Designing a nanobody against ChaB

How does a binder grip a helical surface where small nonpolar side chains lie among serines and asparagines? It must cover the greasy patches without leaving polar groups stranded away from water. That is the problem posed by this site on the cation transport regulator ChaB from Oscillatoriaceae.

Target sequence: MAVKLEDLSPEVREQLTDGSEQYFLAAFNSAYENGMDEESAMNVAWNSLGVNFEKGQDGKWHKKPEEPGIHYKAVTSGGN

Starting nanobody: QVQLVESGGGLVQAGGSLRLSCAASGSTFSLSFLGWYRQAPGKQRDFLAVIFFNGGESYADSVKGRFTISRDNAKNTAYLQMNSLKVEDTAVYYCAAMDFTEDLKMYWGQGTQVTVSS

Predicted complex (target, then binder):
């Protein structure tokens, strides 16, 4: 049976934001269903976050910044 | 897609050592973990070790202290150093990977035979 967000400890859940919780769960469940023990599957899940997320100073995993060029079209043109 | 090719298997006496290699190919190797599993005839496939691109590693309890996983990111290759081999280590050894940028599913090599004689 797949592990759900509610099955994670509060300490783990508090660290996951910006969609990282679904990515974490997907990586954990894939590893666990393929025979890794729980500890190793947790390690896979934590390490999977480093691809698209980074841990901030608040102790939470946030989506990595996009290139600055993408933002200037949406934000700076609204300066009227 | 990821393709995995194992090598380095063979026959070895109990107490001996063997080093397996897993050459990975594909445009996303730097974003995968690499791991090792083994399967003896009639048994389930067993997890042994995993190593991440950043160098983090984890081991199954049954092989801690005897097996060491490592990787060479420049060669897209992972290694499993197996020391103090026992007859019960006899199995087909599989390299495995997960591509963290795609559907997060496991990819497998074809396997390499390791036979430990007493």
């Amino acid at each position: 049976m797949a592990v759900k967000l509610e099955d994670l400890s509060p300490e783990v859940r508090e660290q996951l934001t910006d969609g990282s919780e679904q990515y974490f769960l997907a990586a954990f469940n894939s590893a666990y269903e393929n025979g890794m023990d729980e500890e190793s599957a947790m390690n896979v899940a934590w390490n999977s976050l480093g691809v698209n997320f980074e841990k901030g100073q608040d102790g939470k995993w946030h989506k990595k910044p996009e290139e600055p060029g993408i933002h200037y079209k949406a934000v700076t043109s609204g300066g009227n | 897609q990821v393709q995995l090719v194992e090598s380095g298997g063979g026959l070895v006496q109990a107490g001996g050592s063997l080093r397996l290699s897993c050459a990975a190919s594909g445009s996303t190797f730097s974003l995968s973990f690499l791991g090792w599993y083994r399967q003896a005839p009639g048994k389930q496939r067993d997890f042994l070790a995993v190593i991440f691109f950043n160098g983090g590693e984890s081991y199954a309890d049954s092989v801690k202290g005897r097996f060491t996983i490592s990787r060479d990111n420049a060669k897209n290759t992972a290694y499993l150093q197996m020391n103090s081999l026992k007859v019960e280590d006899t199995a087909v050894y599989y390299c495995a990977a997960m591509d963290f940028t795609e559907d997060l599913k496991m990819y497998w090599g074809q396997g390499t035979q390791v036979t430990v004689s007493s």

Structures and outcomes here are computed rather than measured, with every effect judged by how a predicted interface scores. Numbering runs sequentially along each chain, not by an antibody scheme. Changes are always in the nanobody, and the residues they touch belong to the target. Each mutant is made from and compared with the template, the best design so far.

1. What follows from Phe52Trp, Ser58Arg and Thr101Ser? In CDR2, Phe52 packs against target Asn43, Val44 and Asn47, and Ser58 hydrogen-bonds to Ser40 and Asn43; Thr101 in CDR3 grazes Tyr23 and Val51. The mutant is predicted to bind far more weakly. No reliable pose emerges, perhaps because the enlarged CDR2 side chains crowd the helix.

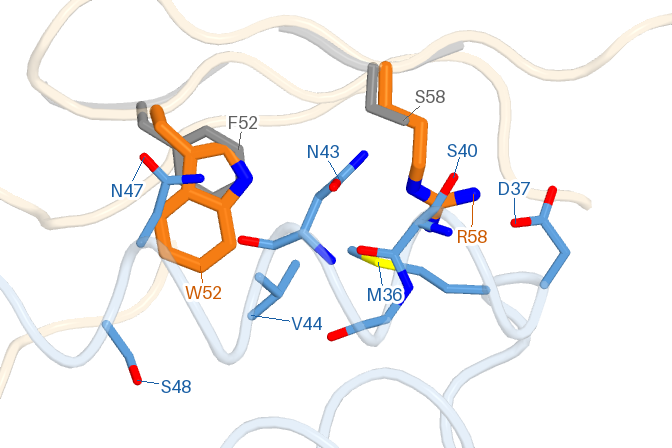
Phe52Trp and Ser58Arg near target Ser40, Asn43, Val44 and Asn47, with old side chains gray, new ones orange and target residues blue. Here and below, any dashes link polar atoms that lie close in one sampled model; the text goes by what most predictions agree on, which may be fewer bonds.

2. How do Phe33Arg, Phe52Leu and Leu104Met fare? Phe33 in CDR1 covers target Met36 and Val44, Phe52 lies on the helix around Val44, and Leu104 in CDR3 meets Tyr23, Ala26 and Ala27. The mutant underperforms badly in silico and cannot be placed with confidence. Charge against a nonpolar patch is a plausible cause, though not isolated.

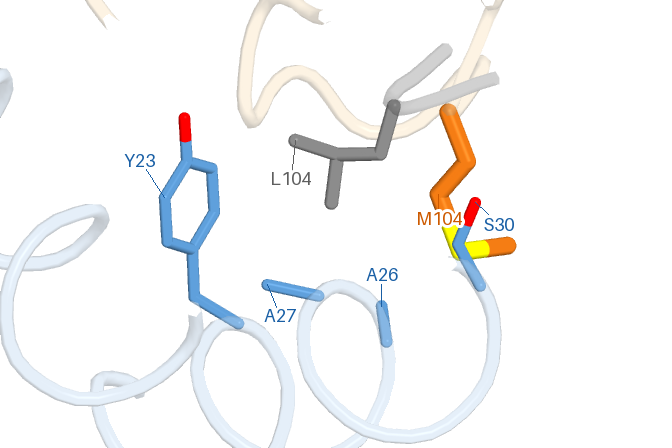
Leu104Met beside target Tyr23, Ala26, Ala27 and Ser30.

3. What does Met106Phe do in CDR3, where the methionine rests on target Asn34? This mutant is predicted to bind more tightly and becomes the template. The ring keeps Asn34 and adds Ser30, Ala31 and Met36, so its broad face probably covers this helix end more fully.

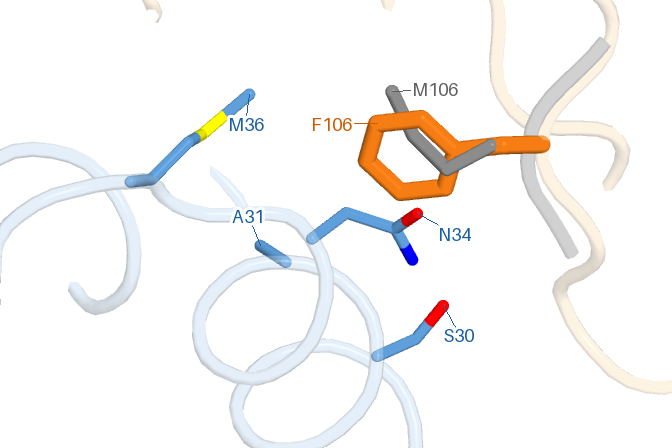
Met106Phe with target Ser30, Ala31, Asn34 and Met36.

4. What comes of Ser32Val, Phe52Tyr and Thr101Leu? Ser32 in CDR1 hydrogen-bonds to target Ser48, Phe52 packs on Asn43, Val44 and Asn47, and Thr101 has no stable partner. The mutant outperforms the template in silico, and all three changes carry forward. Val32 packs against Ser48, Leu101 brushes Asn52, and Tyr52 keeps the ring contacts while hydrogen-bonding to the Val44 backbone. That bond may help, but the credit is shared.

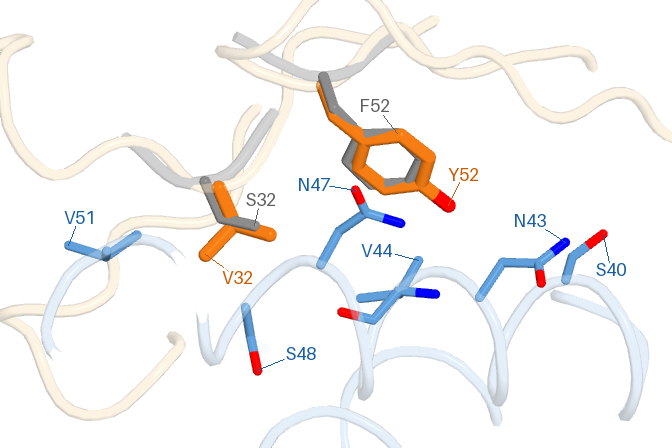
Phe52Tyr and Ser32Val near target Asn43, Val44, Asn47 and Ser48.

5. What is the effect of Phe106Lys, which replaces the ring lying on target Ser30, Ala31 and Asn34? Predicted binding is far weaker, with no dependable pose. Lysine lacks the flat face and probably pays to bring its charge onto an uncharged patch.

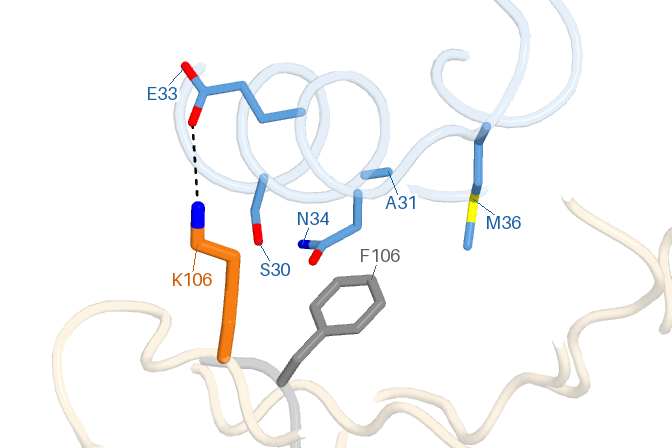
Phe106Lys near target Ser30, Ala31, Glu33 and Asn34.

6. How does Phe100Ile in CDR3 compare, given that the ring touches target Tyr23, Ser48, Val51, Asn52 and Phe53? The mutant performs about the same in silico, and the template stays. Isoleucine retains only Tyr23 and Val51, suggesting that the ring's wider reach is dispensable.

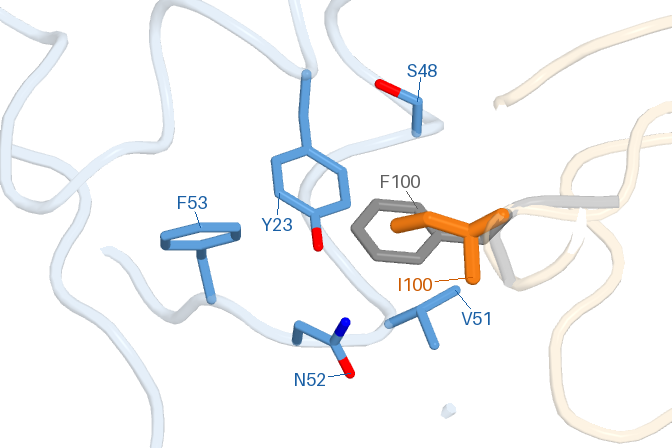
Phe100Ile among target Tyr23, Ser48, Val51, Asn52 and Phe53.

7. What happens with Phe33Asp, at the ring covering target Met36 and Val44? The mutant is predicted to bind much more weakly. Aspartate hydrogen-bonds to Ser48 but abandons both nonpolar partners, and nanobody Tyr52 and Asn54 lose hydrogen bonds. A short, charged side chain seems a poor cover for this greasy spot.

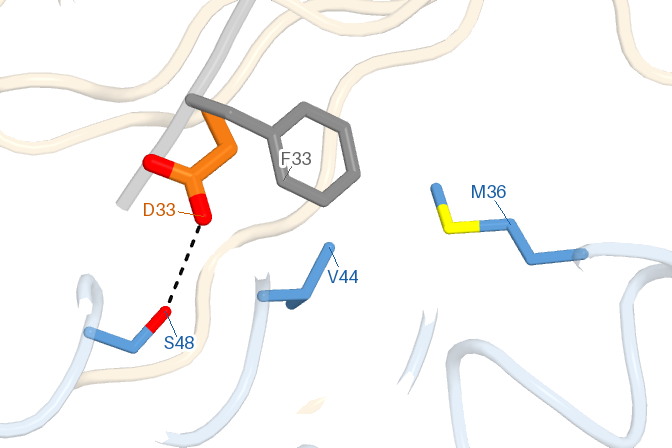
Phe33Asp with target Met36, Val44 and Ser48.

8. What about Leu104Gly? Leucine packs against target Tyr23, Ala26 and Ala27, while its backbone hydrogen-bonds to Ser30. The mutant outperforms in silico and is the new template. The backbone bond survives, and nanobody Met98 gains Ser30 and Ala31. The loop may settle more favorably, though the contacts explain this only partly.

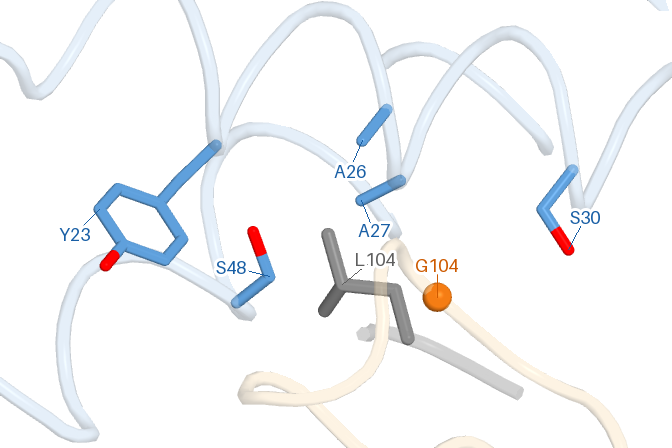
Leu104Gly beside target Tyr23, Ala26, Ala27 and Ser30.

9. Where do Tyr52Phe, Leu101Glu and Gly104Phe lead? Tyr52 hydrogen-bonds to the target's Val44 backbone, Leu101 skims Tyr23 and Asn52, and Gly104 holds Ser30 through its backbone. The mutant is predicted to bind more weakly. Phe104 packs on Tyr23, Ala26 and Ala27, but Glu101 finds no partner and Phe52 cannot make the hydrogen bond. The added packing apparently fails to compensate.

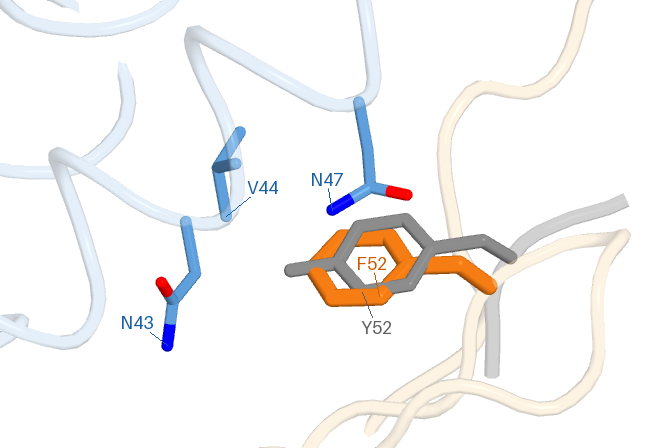
Tyr52Phe against target Asn43, Val44 and Asn47.

10. How do Val50Leu, Tyr52Ser and Leu101Phe turn out? Val50 in CDR2 just reaches target Met36, Tyr52 lies on Val44 and Asn47, and Leu101 grazes Tyr23 and Asn52. In silico, the mutant underperforms by a wide margin. The pose moves: Leu50 meets Val44, Phe101 skims Val51 and Asn52, and Ser52 holds nothing. Serine is probably too small to replace the ring.

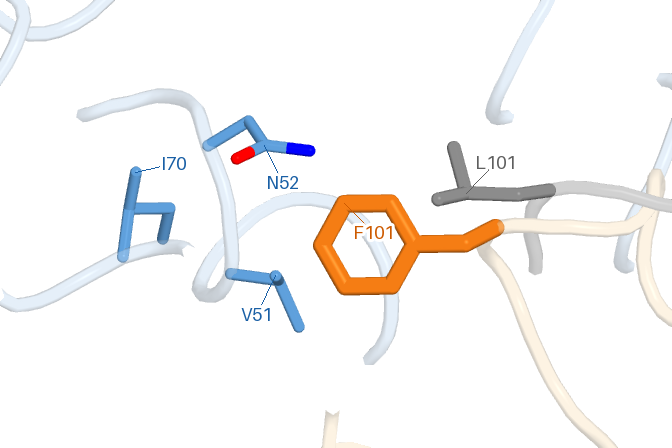
Leu101Phe near target Val51, Asn52 and Ile70.

11. What results from Tyr52Val, Asp103Ile and Phe106Gly? Tyr52 rests on target Val44 and Asn47, Asp103 in CDR3 brushes Ala26 and Ser30, and Phe106 covers Ser30, Ala31 and Asn34. Much weaker binding is predicted. In an altered pose, Val52 still meets the helix and Ile103 packs on Ala26, but Gly106 loses contact and nanobody Met98 sheds much of its packing. Removing both rings likely unseats the binder.

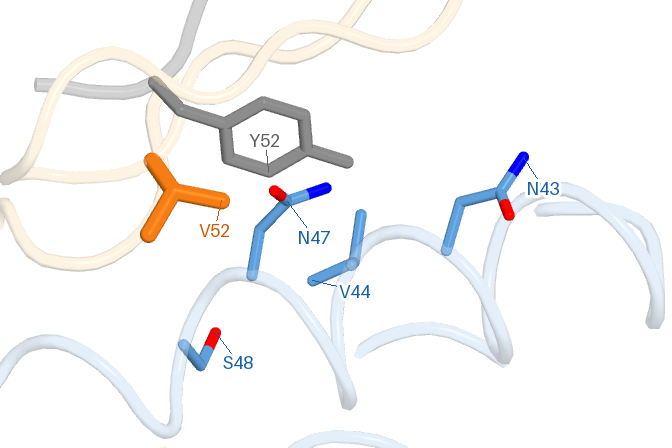
Tyr52Val with target Asn43, Val44, Asn47 and Ser48.

12. How does the combination of Val32Leu, Tyr52Phe and Gly104Phe behave? Val32 packs on target Ser48, while Tyr52 and Gly104 hydrogen-bond to Val44 and Ser30. It underperforms in silico. Leu32 keeps Ser48, Phe52 lacks the hydrogen bond, and Phe104 reaches Tyr23 as nanobody Phe100 loses it. The rings at 100 and 104 may compete for space.

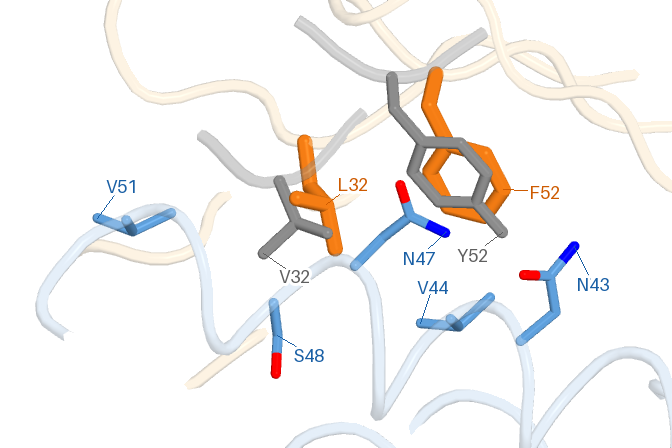
Tyr52Phe and Val32Leu near target Val44, Asn47 and Ser48.

13. What do Tyr52Met, Asp103Gly and Gly104Glu bring? Tyr52 packs on and bonds to target Val44, Asp103 grazes Ala26 and Ser30, and Gly104 bonds to Ser30. The mutant is predicted to bind far more weakly. Met52 packs without the hydrogen bond, Gly103 makes no lasting contact, and Glu104 lies against Ala26 and Ser30 while nanobody Met98 loses Ser30 and Ala31. An unpaired carboxylate may contribute.

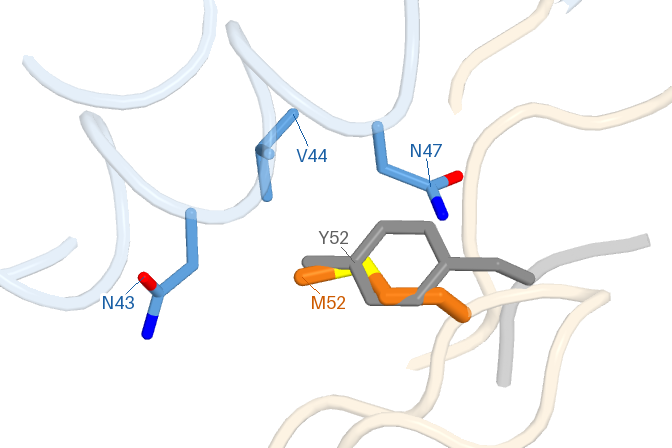
Tyr52Met beside target Asn43, Val44 and Asn47.

14. What follows Ser58Phe, Phe100Tyr and Gly104Pro? Ser58 now scarcely reaches target Asn43, Phe100 nestles between Tyr23 and Val51, and Gly104 bonds to Ser30. This mutant underperforms the template in silico. Phe58 packs on Glu39, Ser40 and Asn43, but Tyr100 only skims its partners. Proline, which has no backbone NH, loses the Ser30 bond, another possible cost.

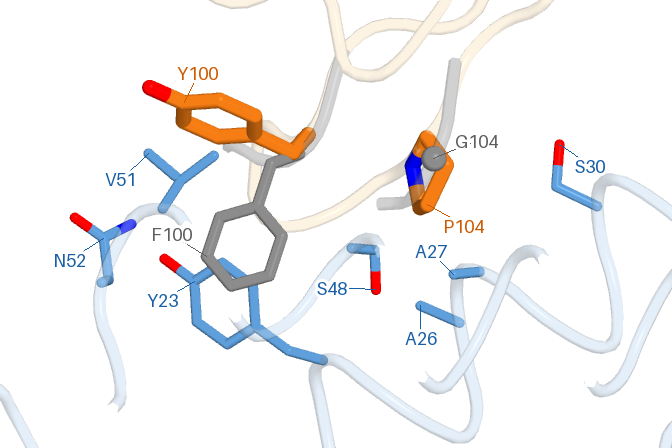
Phe100Tyr and Gly104Pro near target Tyr23, Ser30 and Val51.

15. What is the outcome of Phe33Leu, Tyr52Phe and Phe100Ile? The old rings touch target Met36 and Val44, Val44 and Asn47, and the Tyr23 and Val51 region, respectively. Predicted binding is essentially unchanged, so the template remains. Leu33 keeps Val44, Phe52 packs along the helix, and Ile100 meets Tyr23, Ala27, Ser48 and Val51. Nonpolar replacements seem acceptable, and the Tyr52 hydroxyl is not indispensable.

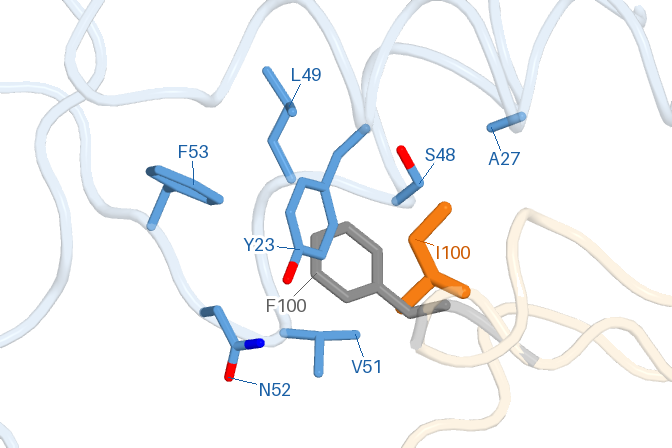
Phe100Ile with target Tyr23, Ala27, Ser48 and Val51.

16. How do Leu31Trp, Asp103Gly and Gly104Arg perform? Leu31 in CDR1 grazes target Val51, Asp103 brushes Ala26 and Ser30, and Gly104 bonds to Ser30. The mutant ties in silico and is not kept. Trp31 and Gly103 touch little, while Arg104 keeps the Ser30 bond, packs on Tyr23, Ala26 and Ala27, and hydrogen-bonds to Asn52 and the Ser48 backbone. These gains may offset lost contacts at nanobody Tyr52 and Met98.

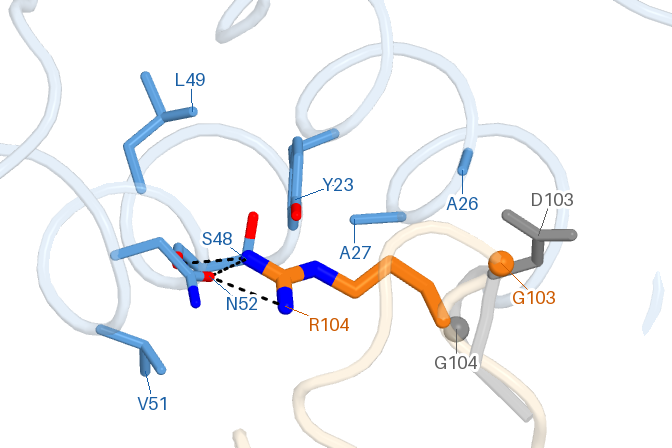
Gly104Arg and Asp103Gly near target Tyr23, Ala26, Ser48 and Asn52.

17. What does Ser58Asn do, where serine hardly meets target Asn43? The mutant is predicted to bind about as tightly as the template, which stays. Asparagine hydrogen-bonds to Ser40 and packs on Asn43, but such a bond may merely replace one with water.

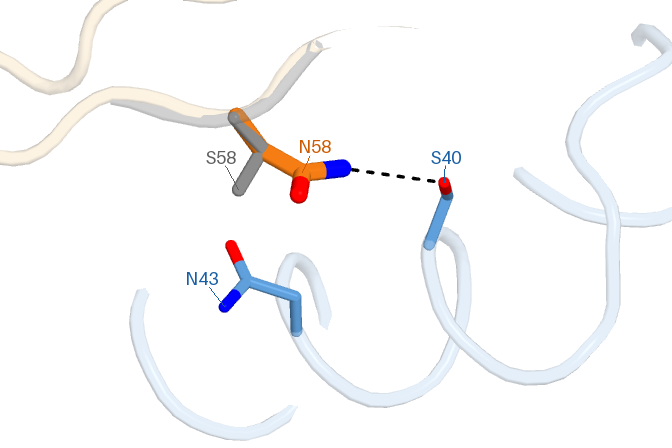
Ser58Asn beside target Ser40 and Asn43.

18. What comes of Phe29Ser, Ser58Val and Phe100Ile? Phe29 in CDR1 has no regular partner, Ser58 grazes target Asn43, and Phe100 sits between Tyr23 and Val51. Tighter binding is predicted, and this mutant becomes the template. Ser29 brushes Val51, Val58 packs on Ser40 and Asn43, Ile100 meets Tyr23, Ala27, Ser48 and Val51, and nanobody Tyr52 gains a hydrogen bond to Asn43. Since Phe100Ile alone was neutral earlier, the other changes or the combination probably matter.

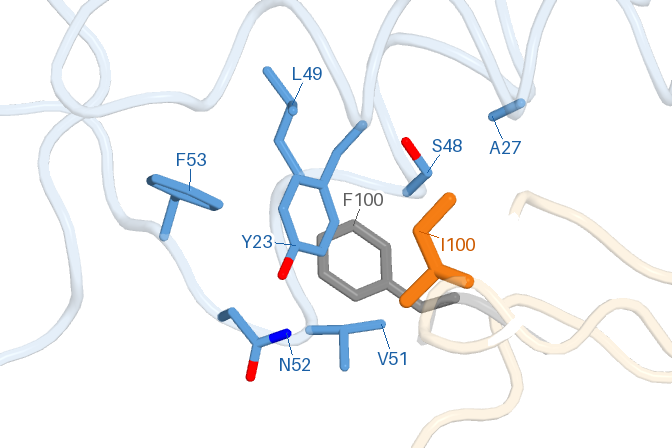
Phe100Ile among target Tyr23, Ala27, Ser48 and Val51.

19. What happens with Ser30Ile, Ile100Leu and Asp103Tyr? Nanobody Ser30 in CDR1 skims target Val51, Ile100 spans Tyr23 to Val51, and Asp103 brushes Ala26 and target Ser30. The mutant underperforms heavily in silico. The binder repositions, with Ile30 and Leu100 on Val51 and Tyr103 taking over Tyr23, Ala27 and Ser48. The new ring may displace residue 100, and nanobody Met98 also loses packing.

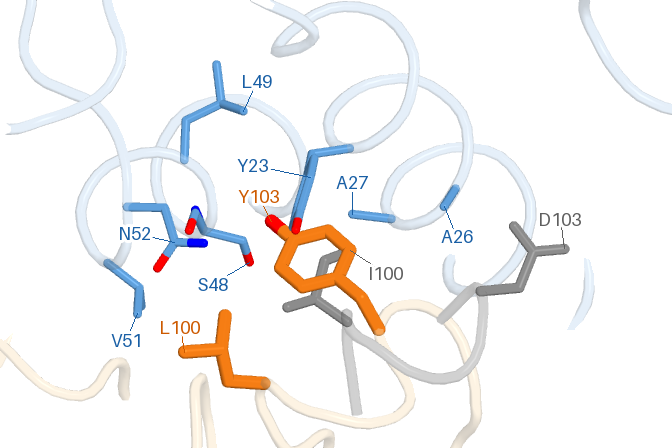
Ile100Leu and Asp103Tyr near target Tyr23, Ala27, Ser48 and Val51.

Mutant 18 is the best design overall, predicted to bind far more tightly than the start, with a confidently modelled interface. It carries Phe29Ser, Ser32Val, Phe52Tyr, Ser58Val, Phe100Ile, Thr101Leu, Leu104Gly and Met106Phe.

Final nanobody: QVQLVESGGGLVQAGGSLRLSCAASGSTSSLVFLGWYRQAPGKQRDFLAVIYFNGGEVYADSVKGRFTISRDNAKNTAYLQMNSLKVEDTAVYYCAAMDILEDGKFYWGQGTQVTVSS

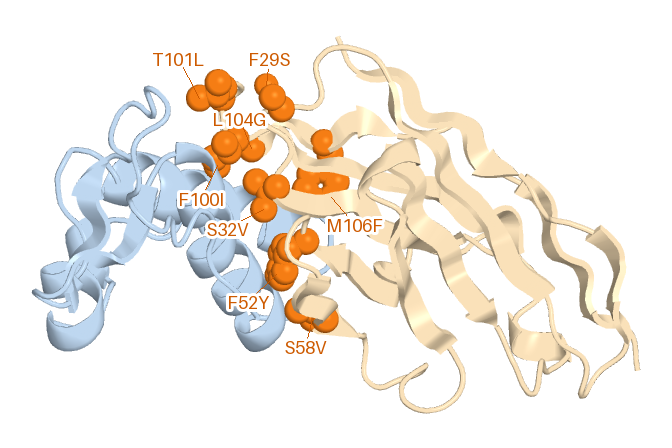
The final complex, with the target pale blue, the nanobody pale orange and changed side chains as orange spheres.

What does this target want? The predictions favor nonpolar cover from nanobody position 33 over target Met36 and Val44, and phenylalanine at 106 against Ser30, Ala31 and Asn34. They favor a ring at 52, with tyrosine adding hydrogen bonds to Asn43 and the Val44 backbone, and isoleucine or phenylalanine at 100 between Tyr23 and Val51. Glycine suits 104, where the backbone bonds to target Ser30, although arginine with polar partners appears tolerable. Nanobody Tyr37, Phe47 and Met98 support the interface, and valines at 32 and 58 accompany gains without being tested alone.

The predictions argue against charge at 33 or 106 and, less directly, against small residues at 52 and proline, glutamate or phenylalanine at 104. Extra contacts alone do not ensure tighter predicted binding, particularly when neighboring residues lose theirs.